# A nanobody against the molybdopterin synthase sulfur carrier subunit of Ferrovum

A phenylalanine, set where a strand gives way to a loop, is the landmark of this site on the molybdopterin synthase sulfur carrier subunit from Ferrovum. Nearby lie other strands and loops, and a proline-containing stretch that leads into the C-terminal tail.

Target sequence: MDMKILYFGRFQDIFGRTERIPSRYPNQTVGELLDELRARSPATREALSRPFRVALNQTILVEETVVLRDEDEVALIPPVTGG

Starting nanobody: EVQLLESGGGLVQPGGSLRLSCAASGRTYGPSAMGWFRQAPGKGREFVATISDGDGNRYYGDSVKGRFTISRDNSKNTAYLQMNSLRAEDTAVYYCAASDGYGLAILWEEDADYWGQGTQVTVSS

Co-folded model of the target and the binder:
Amino acid sequence: MDMKILYFGRFQDIFGRTERIPSRYPNQTVGELLDELRARSPATREALSRPFRVALNQTILVEETVVLRDEDEVALIPPVTGG
Amino acid sequence: EVQLLESGGGLVQPGGSLRLSCAASGRTYGPSAMGWFRQAPGKGREFVATISDGDGNRYYGDSVKGRFTISRDNSKNTAYLQMNSLRAEDTAVYYCAASDGYGLAILWEEDADYWGQGTQVTVSS
Repeated sequence: MDMKILYFGRFQDIFGRTERIPSRYPNQTVGELLDELRARSPATREALSRPFRVALNQTILVEETVVLRDEDEVALIPPVTGG
Repeated sequence: EVQLLESGGGLVQPGGSLRLSCAASGRTYGPSAMGWFRQAPGKGREFVATISDGDGNRYYGDSVKGRFTISRDNSKNTAYLQMNSLRAEDTAVYYCAASDGYGLAILWEEDADYWGQGTQVTVSS
């Protein structure tokens, strides 16, 4: 089963609106997913170096150590006016 | 201009429920996003929930996950916050926020273009 990523604001120009990512390594964290996205290109690394929040299944996360599960929905949401 | 009128606050016992309303007035159509923040005594303002007008995107703070539900009625330009299973730590002044910006979520205080005056919610046994 796959995870779904939703991209908002300035992320849409780089990643598109949504992406499905294959279920993968046991115990993959949100932080590890973000590192994989950063590794795709200099552009993705730059985009993810500025402030944003992560929602997991419509809940805004306070920590990146949360483990991802099958069918999880991740949203990357930057500030309206900032970075 | 746009004014936000909150209602529905009050005193409730732990485990109880309240429904807050936030009516937006002063325009022909409602704002792009609406949301709720809260401020407990001695603490900063905390994000609670937000909802967009179009695609129904809704987001919640971790502390209210599974207990609170945000909704809106665009025909009345009104957002609602259904608060269930209330706890003492939910005691706060709840503020409605709204934005006409191009962002579809109000996750930071800076995202809000408009604020209500606040309504007190007290959860006490």

Every structure and effect described here was predicted by computation, and none was measured. Residues are numbered sequentially along each chain, without an antibody numbering scheme. All swaps were in the binder, each made on the best design so far, called the parent.

## The binder's CDR3 and CDR2 loops

The starting nanobody could not be placed reliably on the target, so its residues had no assignable contacts. The first design, p.Gly103Arg in CDR3, scored below this parent. Its placement was also uncertain, leaving no structural explanation.

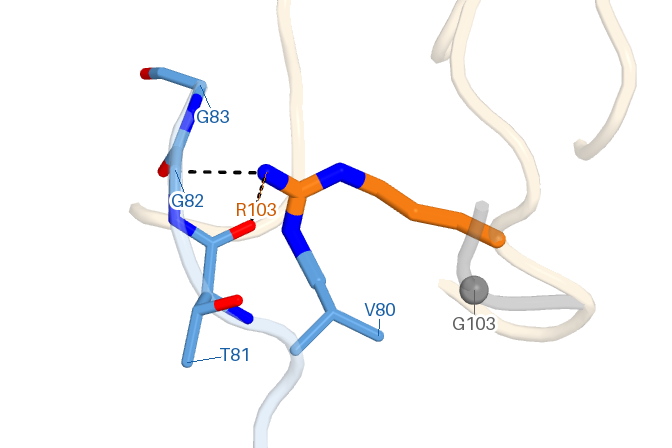
The p.Gly103Arg swap, with the old residue in gray, the new in orange, and target Val80, Thr81, Gly82 and Gly83 in blue. Only one of the repeated predictions is pictured each time, with dashes for its possible hydrogen bonds; the text counts only contacts that most of the models share.

In CDR2, p.Arg58Lys exchanged one positive side chain for another. It was predicted to be harmless but no help, and the binding mode stayed unresolved.

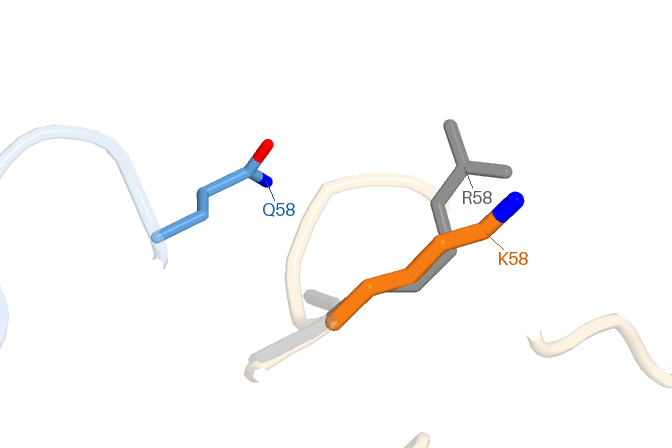
The p.Arg58Lys swap beside target Gln58.

The swap p.Trp108Ile replaced a large CDR3 aromatic with a smaller, branched side chain. This was expected to reduce affinity, although neither version had a dependable pose to show why.

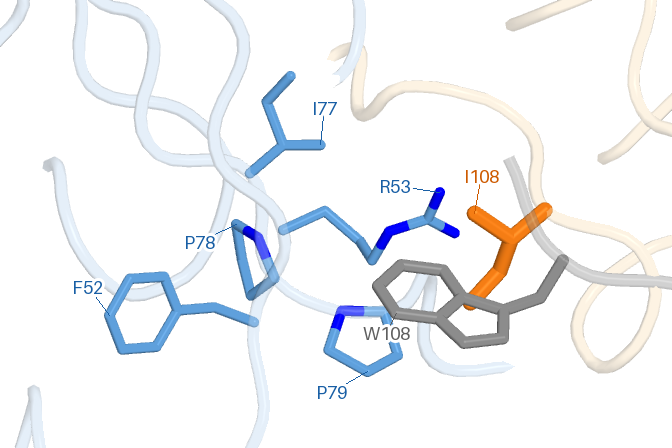
The p.Trp108Ile swap with target Phe52, Arg53, Ile77, Pro78 and Pro79.

The next design combined p.Asn57Val in CDR2 with p.Asp111Ile in CDR3, making two polar positions hydrophobic. It scored below the parent, still without a settled pose, and the loss could not be assigned to either swap.

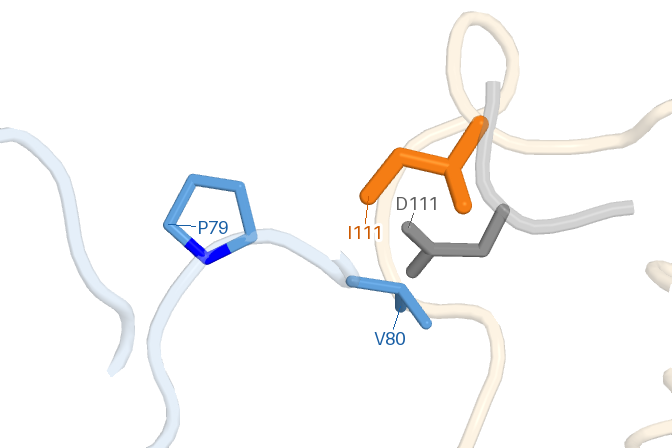
The p.Asp111Ile swap with target Pro79 and Val80.

With p.Leu104Tyr, a CDR3 leucine with no known partners became an aromatic residue. The design scored far above the starting nanobody and became the parent. The complex now had a defined pose, in which binder Tyr104 lay against target Phe8, Gly9, Ile77, Pro78 and Val80 and hydrogen-bonded to the Pro78 backbone. Tyrosine probably suited this patch because its ring could cover a broad nonpolar surface while its hydroxyl offered a partner to exposed backbone.

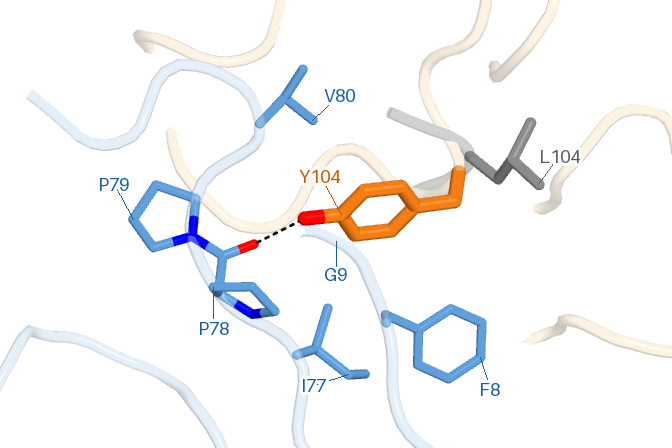
The p.Leu104Tyr swap among target Phe8, Gly9 and Ile77 through Val80.

That tyrosine, bridging the target's Phe8 region and C-terminal stretch, was then replaced through p.Tyr104Ile. The swap was predicted to be harmful. Isoleucine reached only target Phe8 and made no hydrogen bond. Together with the original leucine, it suggested that hydrophobicity alone was insufficient here.

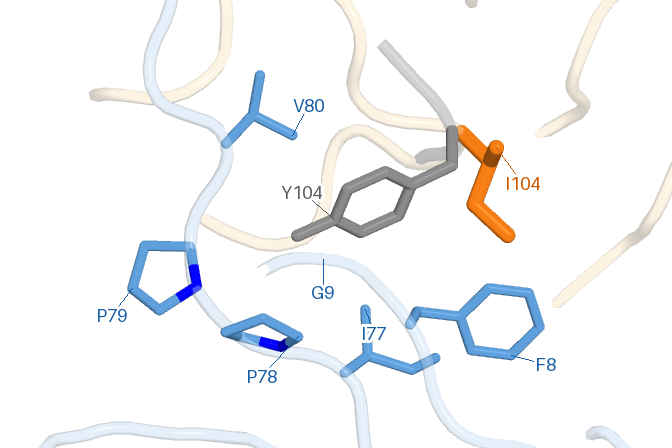
The p.Tyr104Ile swap among target Phe8, Gly9 and Ile77 through Val80.

## The target face around Gln58, Ile60 and Ile77

On the Tyr104 parent, binder Arg58 just grazed target Gln58, and p.Arg58Lys was tried in this setting. The design scored about level with the parent and was not kept. Lys58 made a hydrogen bond involving backbone with target Gln58, apparently of little net value.

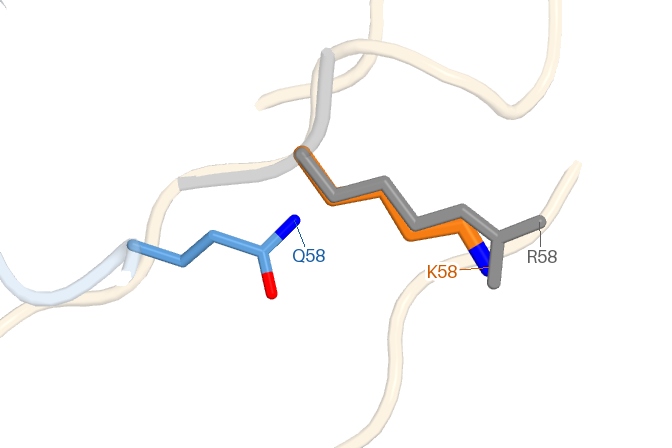
The p.Arg58Lys swap with target Gln58.

Binder Leu107 in CDR3 rested against target Arg53, Ile60 and Ile77, and p.Leu107Gln put an amide in its place. Affinity was expected to fall sharply. The nanobody could no longer be placed with confidence, perhaps because a polar group is costly to bury against two isoleucines.

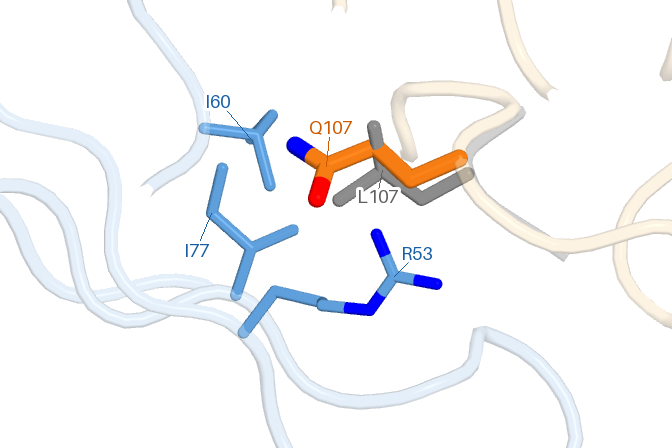
The p.Leu107Gln swap, laid onto the parent's pose, with target Arg53, Ile60 and Ile77.

At the same patch, p.Leu107Ile kept the side chain's size but moved its branch point toward the backbone. This design scored below the parent. Ile107 still met target Ile60 and Ile77 but lost Arg53, and binder Tyr104 no longer packed against target Pro78. Shape seemed to matter as well as polarity, with effects that spread along the loop.

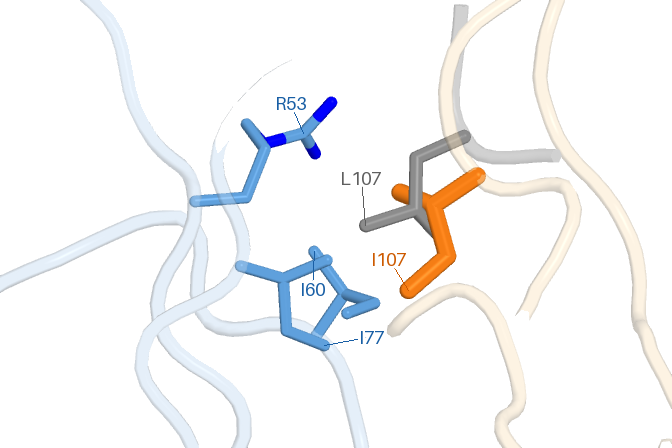
The p.Leu107Ile swap with target Arg53, Ile60 and Ile77.

In CDR2, Tyr59 spread across target Phe8, Ala55, Gln58, Ile60, Ala75 and Ile77. Shortening it through p.Tyr59Asn was predicted to be very harmful, and no reliable pose remained. A small amide presumably could not stand in for a ring on this largely nonpolar face.

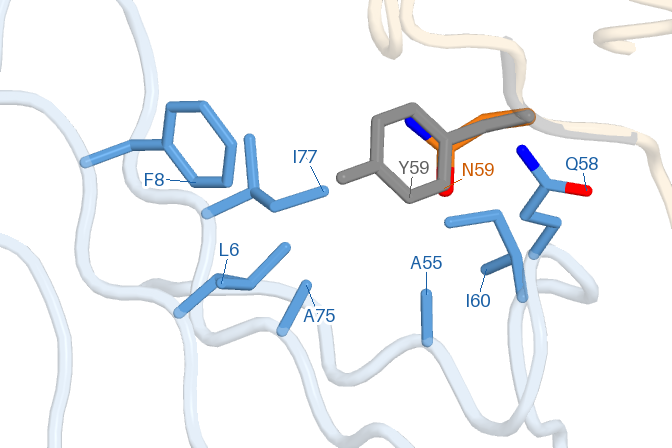
The p.Tyr59Asn swap, laid onto the parent's pose, with target Leu6, Phe8, Ala55, Gln58, Ile60, Ala75 and Ile77.

## The target's C-terminal stretch and neighbouring strands

Binder Asp111 in CDR3 leaned on target Val80 and hydrogen-bonded to its backbone. The design carrying p.Asp111Ala scored below the parent. Alanine preserved the packing but not the hydrogen bond, which pointed to the carboxylate as the useful part.

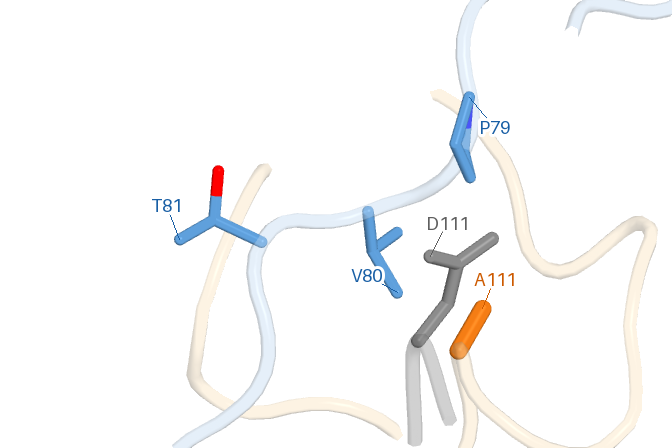
The p.Asp111Ala swap with target Pro79, Val80 and Thr81.

The swap p.Asp111Leu offered target Val80 a sizeable hydrocarbon in place of that same aspartate. It was expected to reduce affinity greatly, and the pose became uncertain. Like alanine, leucine has no side-chain acceptor for a backbone amide, and its bulk may also have crowded the site.

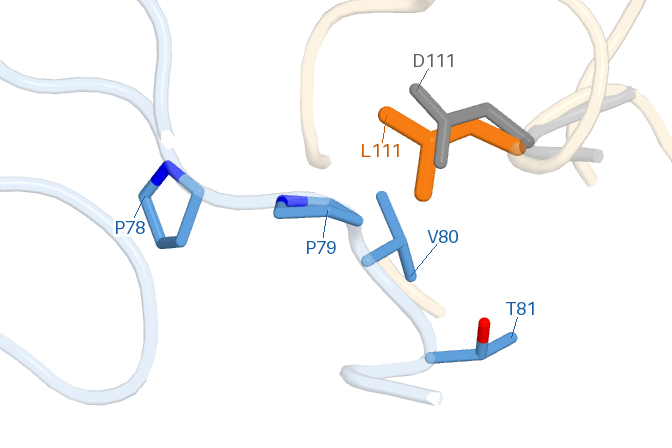
The p.Asp111Leu swap, laid onto the parent's pose, with target Pro78 through Thr81.

Back where binder Leu107 met target Arg53, Ile60 and Ile77, p.Leu107Ser introduced a small hydroxyl-bearing residue. The design scored far below the parent and had no dependable placement. As with glutamine, the likely cause was the loss of nonpolar cover for the target's isoleucines.

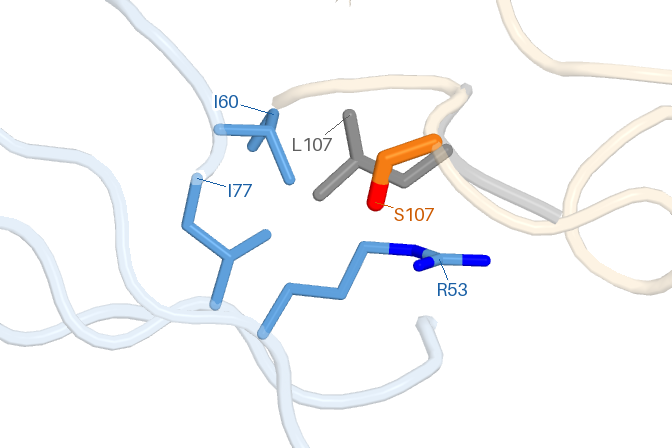
The p.Leu107Ser swap with target Arg53, Ile60 and Ile77.

Another design paired p.Arg58Lys with p.Gly101Asp in CDR3. The arginine had only brushed target Gln58, and the glycine had no consistent partner. Together the swaps were predicted to be helpful, and both were carried forward. Lys58 again made its backbone hydrogen bond with target Gln58, while Asp101 lightly touched target Gly82 and Gly83. Lys58 alone had changed little, which hinted at a role for Asp101, but the aspartate was never tested by itself. These sparse contacts did not explain the gain.

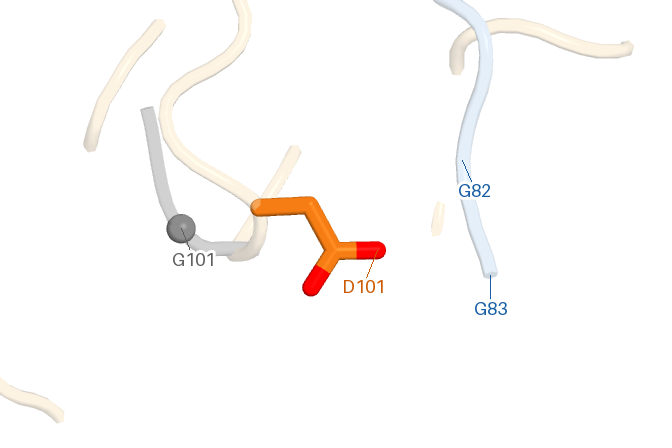
The p.Gly101Asp swap with target Gly82 and Gly83.

Binder Ala105 in CDR3 made only glancing contact with target Ile77 and Val80. With p.Ala105Pro, the design scored above the parent and replaced it. The proline sat against target Phe8 and Ile77, and binder Asp101 now packed against target Val80. The ring probably filled space that alanine left open, and may also have stiffened the loop in a suitable shape.

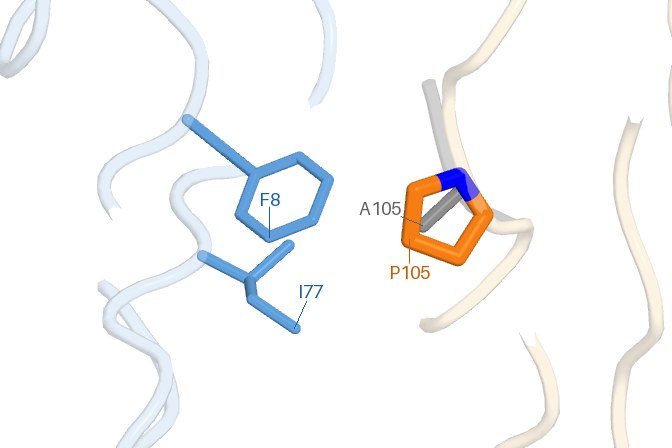
The p.Ala105Pro swap with target Phe8 and Ile77.

In this parent, binder Leu107 touched target Ile60 and Ile77, and p.Leu107Val trimmed it by one carbon. The swap was expected to enhance affinity and was kept. Val107 held both isoleucines and added packing and a backbone hydrogen bond with target Arg53. Binder Trp108 gained contact with target Pro51 and a hydrogen bond to the target Ile77 backbone, and binder Glu110 reached target Pro79. In exchange, binder Tyr59 and Tyr104 lost their packing against target Ile60 and Pro78, respectively.

A shorter side chain that remained nonpolar may have let the loop settle closer. Branching near the backbone was unlikely to be the whole reason, since isoleucine shares it and had scored below leucine, albeit on an earlier parent.

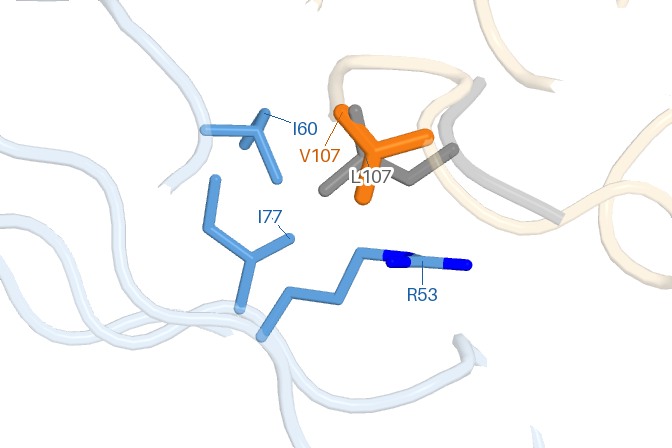
The p.Leu107Val swap with target Arg53, Ile60 and Ile77.

## The whole interface

The best design carried p.Arg58Lys, p.Gly101Asp, p.Leu104Tyr, p.Ala105Pro and p.Leu107Val. It scored far above the starting nanobody, and its interface was predicted with confidence.

Final sequence: EVQLLESGGGLVQPGGSLRLSCAASGRTYGPSAMGWFRQAPGKGREFVATISDGDGNKYYGDSVKGRFTISRDNSKNTAYLQMNSLRAEDTAVYYCAASDDYGYPIVWEEDADYWGQGTQVTVSS

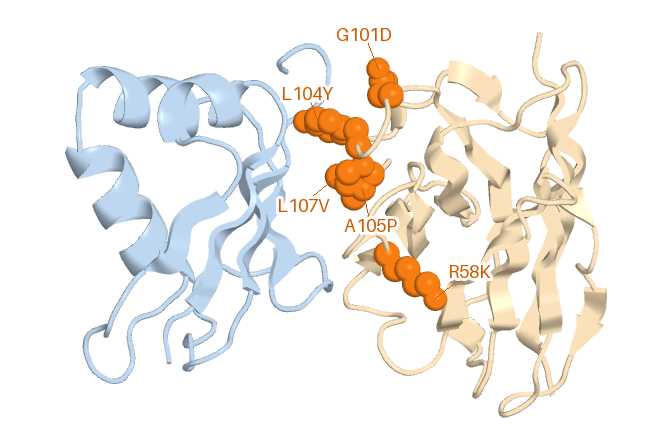
The final complex, with the target in pale blue, the binder in pale orange, and side chains that differ from the start as orange spheres.

The predictions favored a binder that covered the nonpolar surface around target Phe8, Ile60 and Ile77 and hydrogen-bonded to the backbone of the C-terminal stretch. In CDR3, that meant tyrosine at 104, proline at 105, a compact hydrophobic residue such as valine at 107, and aspartate at 111. Binder Trp108 added broad coverage, spanning target Pro51 to Arg53 as well as Pro78 and Pro79.

In CDR2, they favored keeping the ring of Tyr59 over the target's strands, while binder Lys58 helped only in the design that also carried Asp101. The framework, which was never varied, completed the modelled interface. Its Phe47 met target Ile60, its Asp62 and Lys65 met target Thr59, and its Tyr60 paired backbone to backbone with target Gln58 and Ile60.

The binder swaps to avoid, on these predictions, were polar residues or isoleucine at 107, a small amide at 59, aliphatic replacements for the rings at 104 and 108, and nonpolar residues in place of Asp111.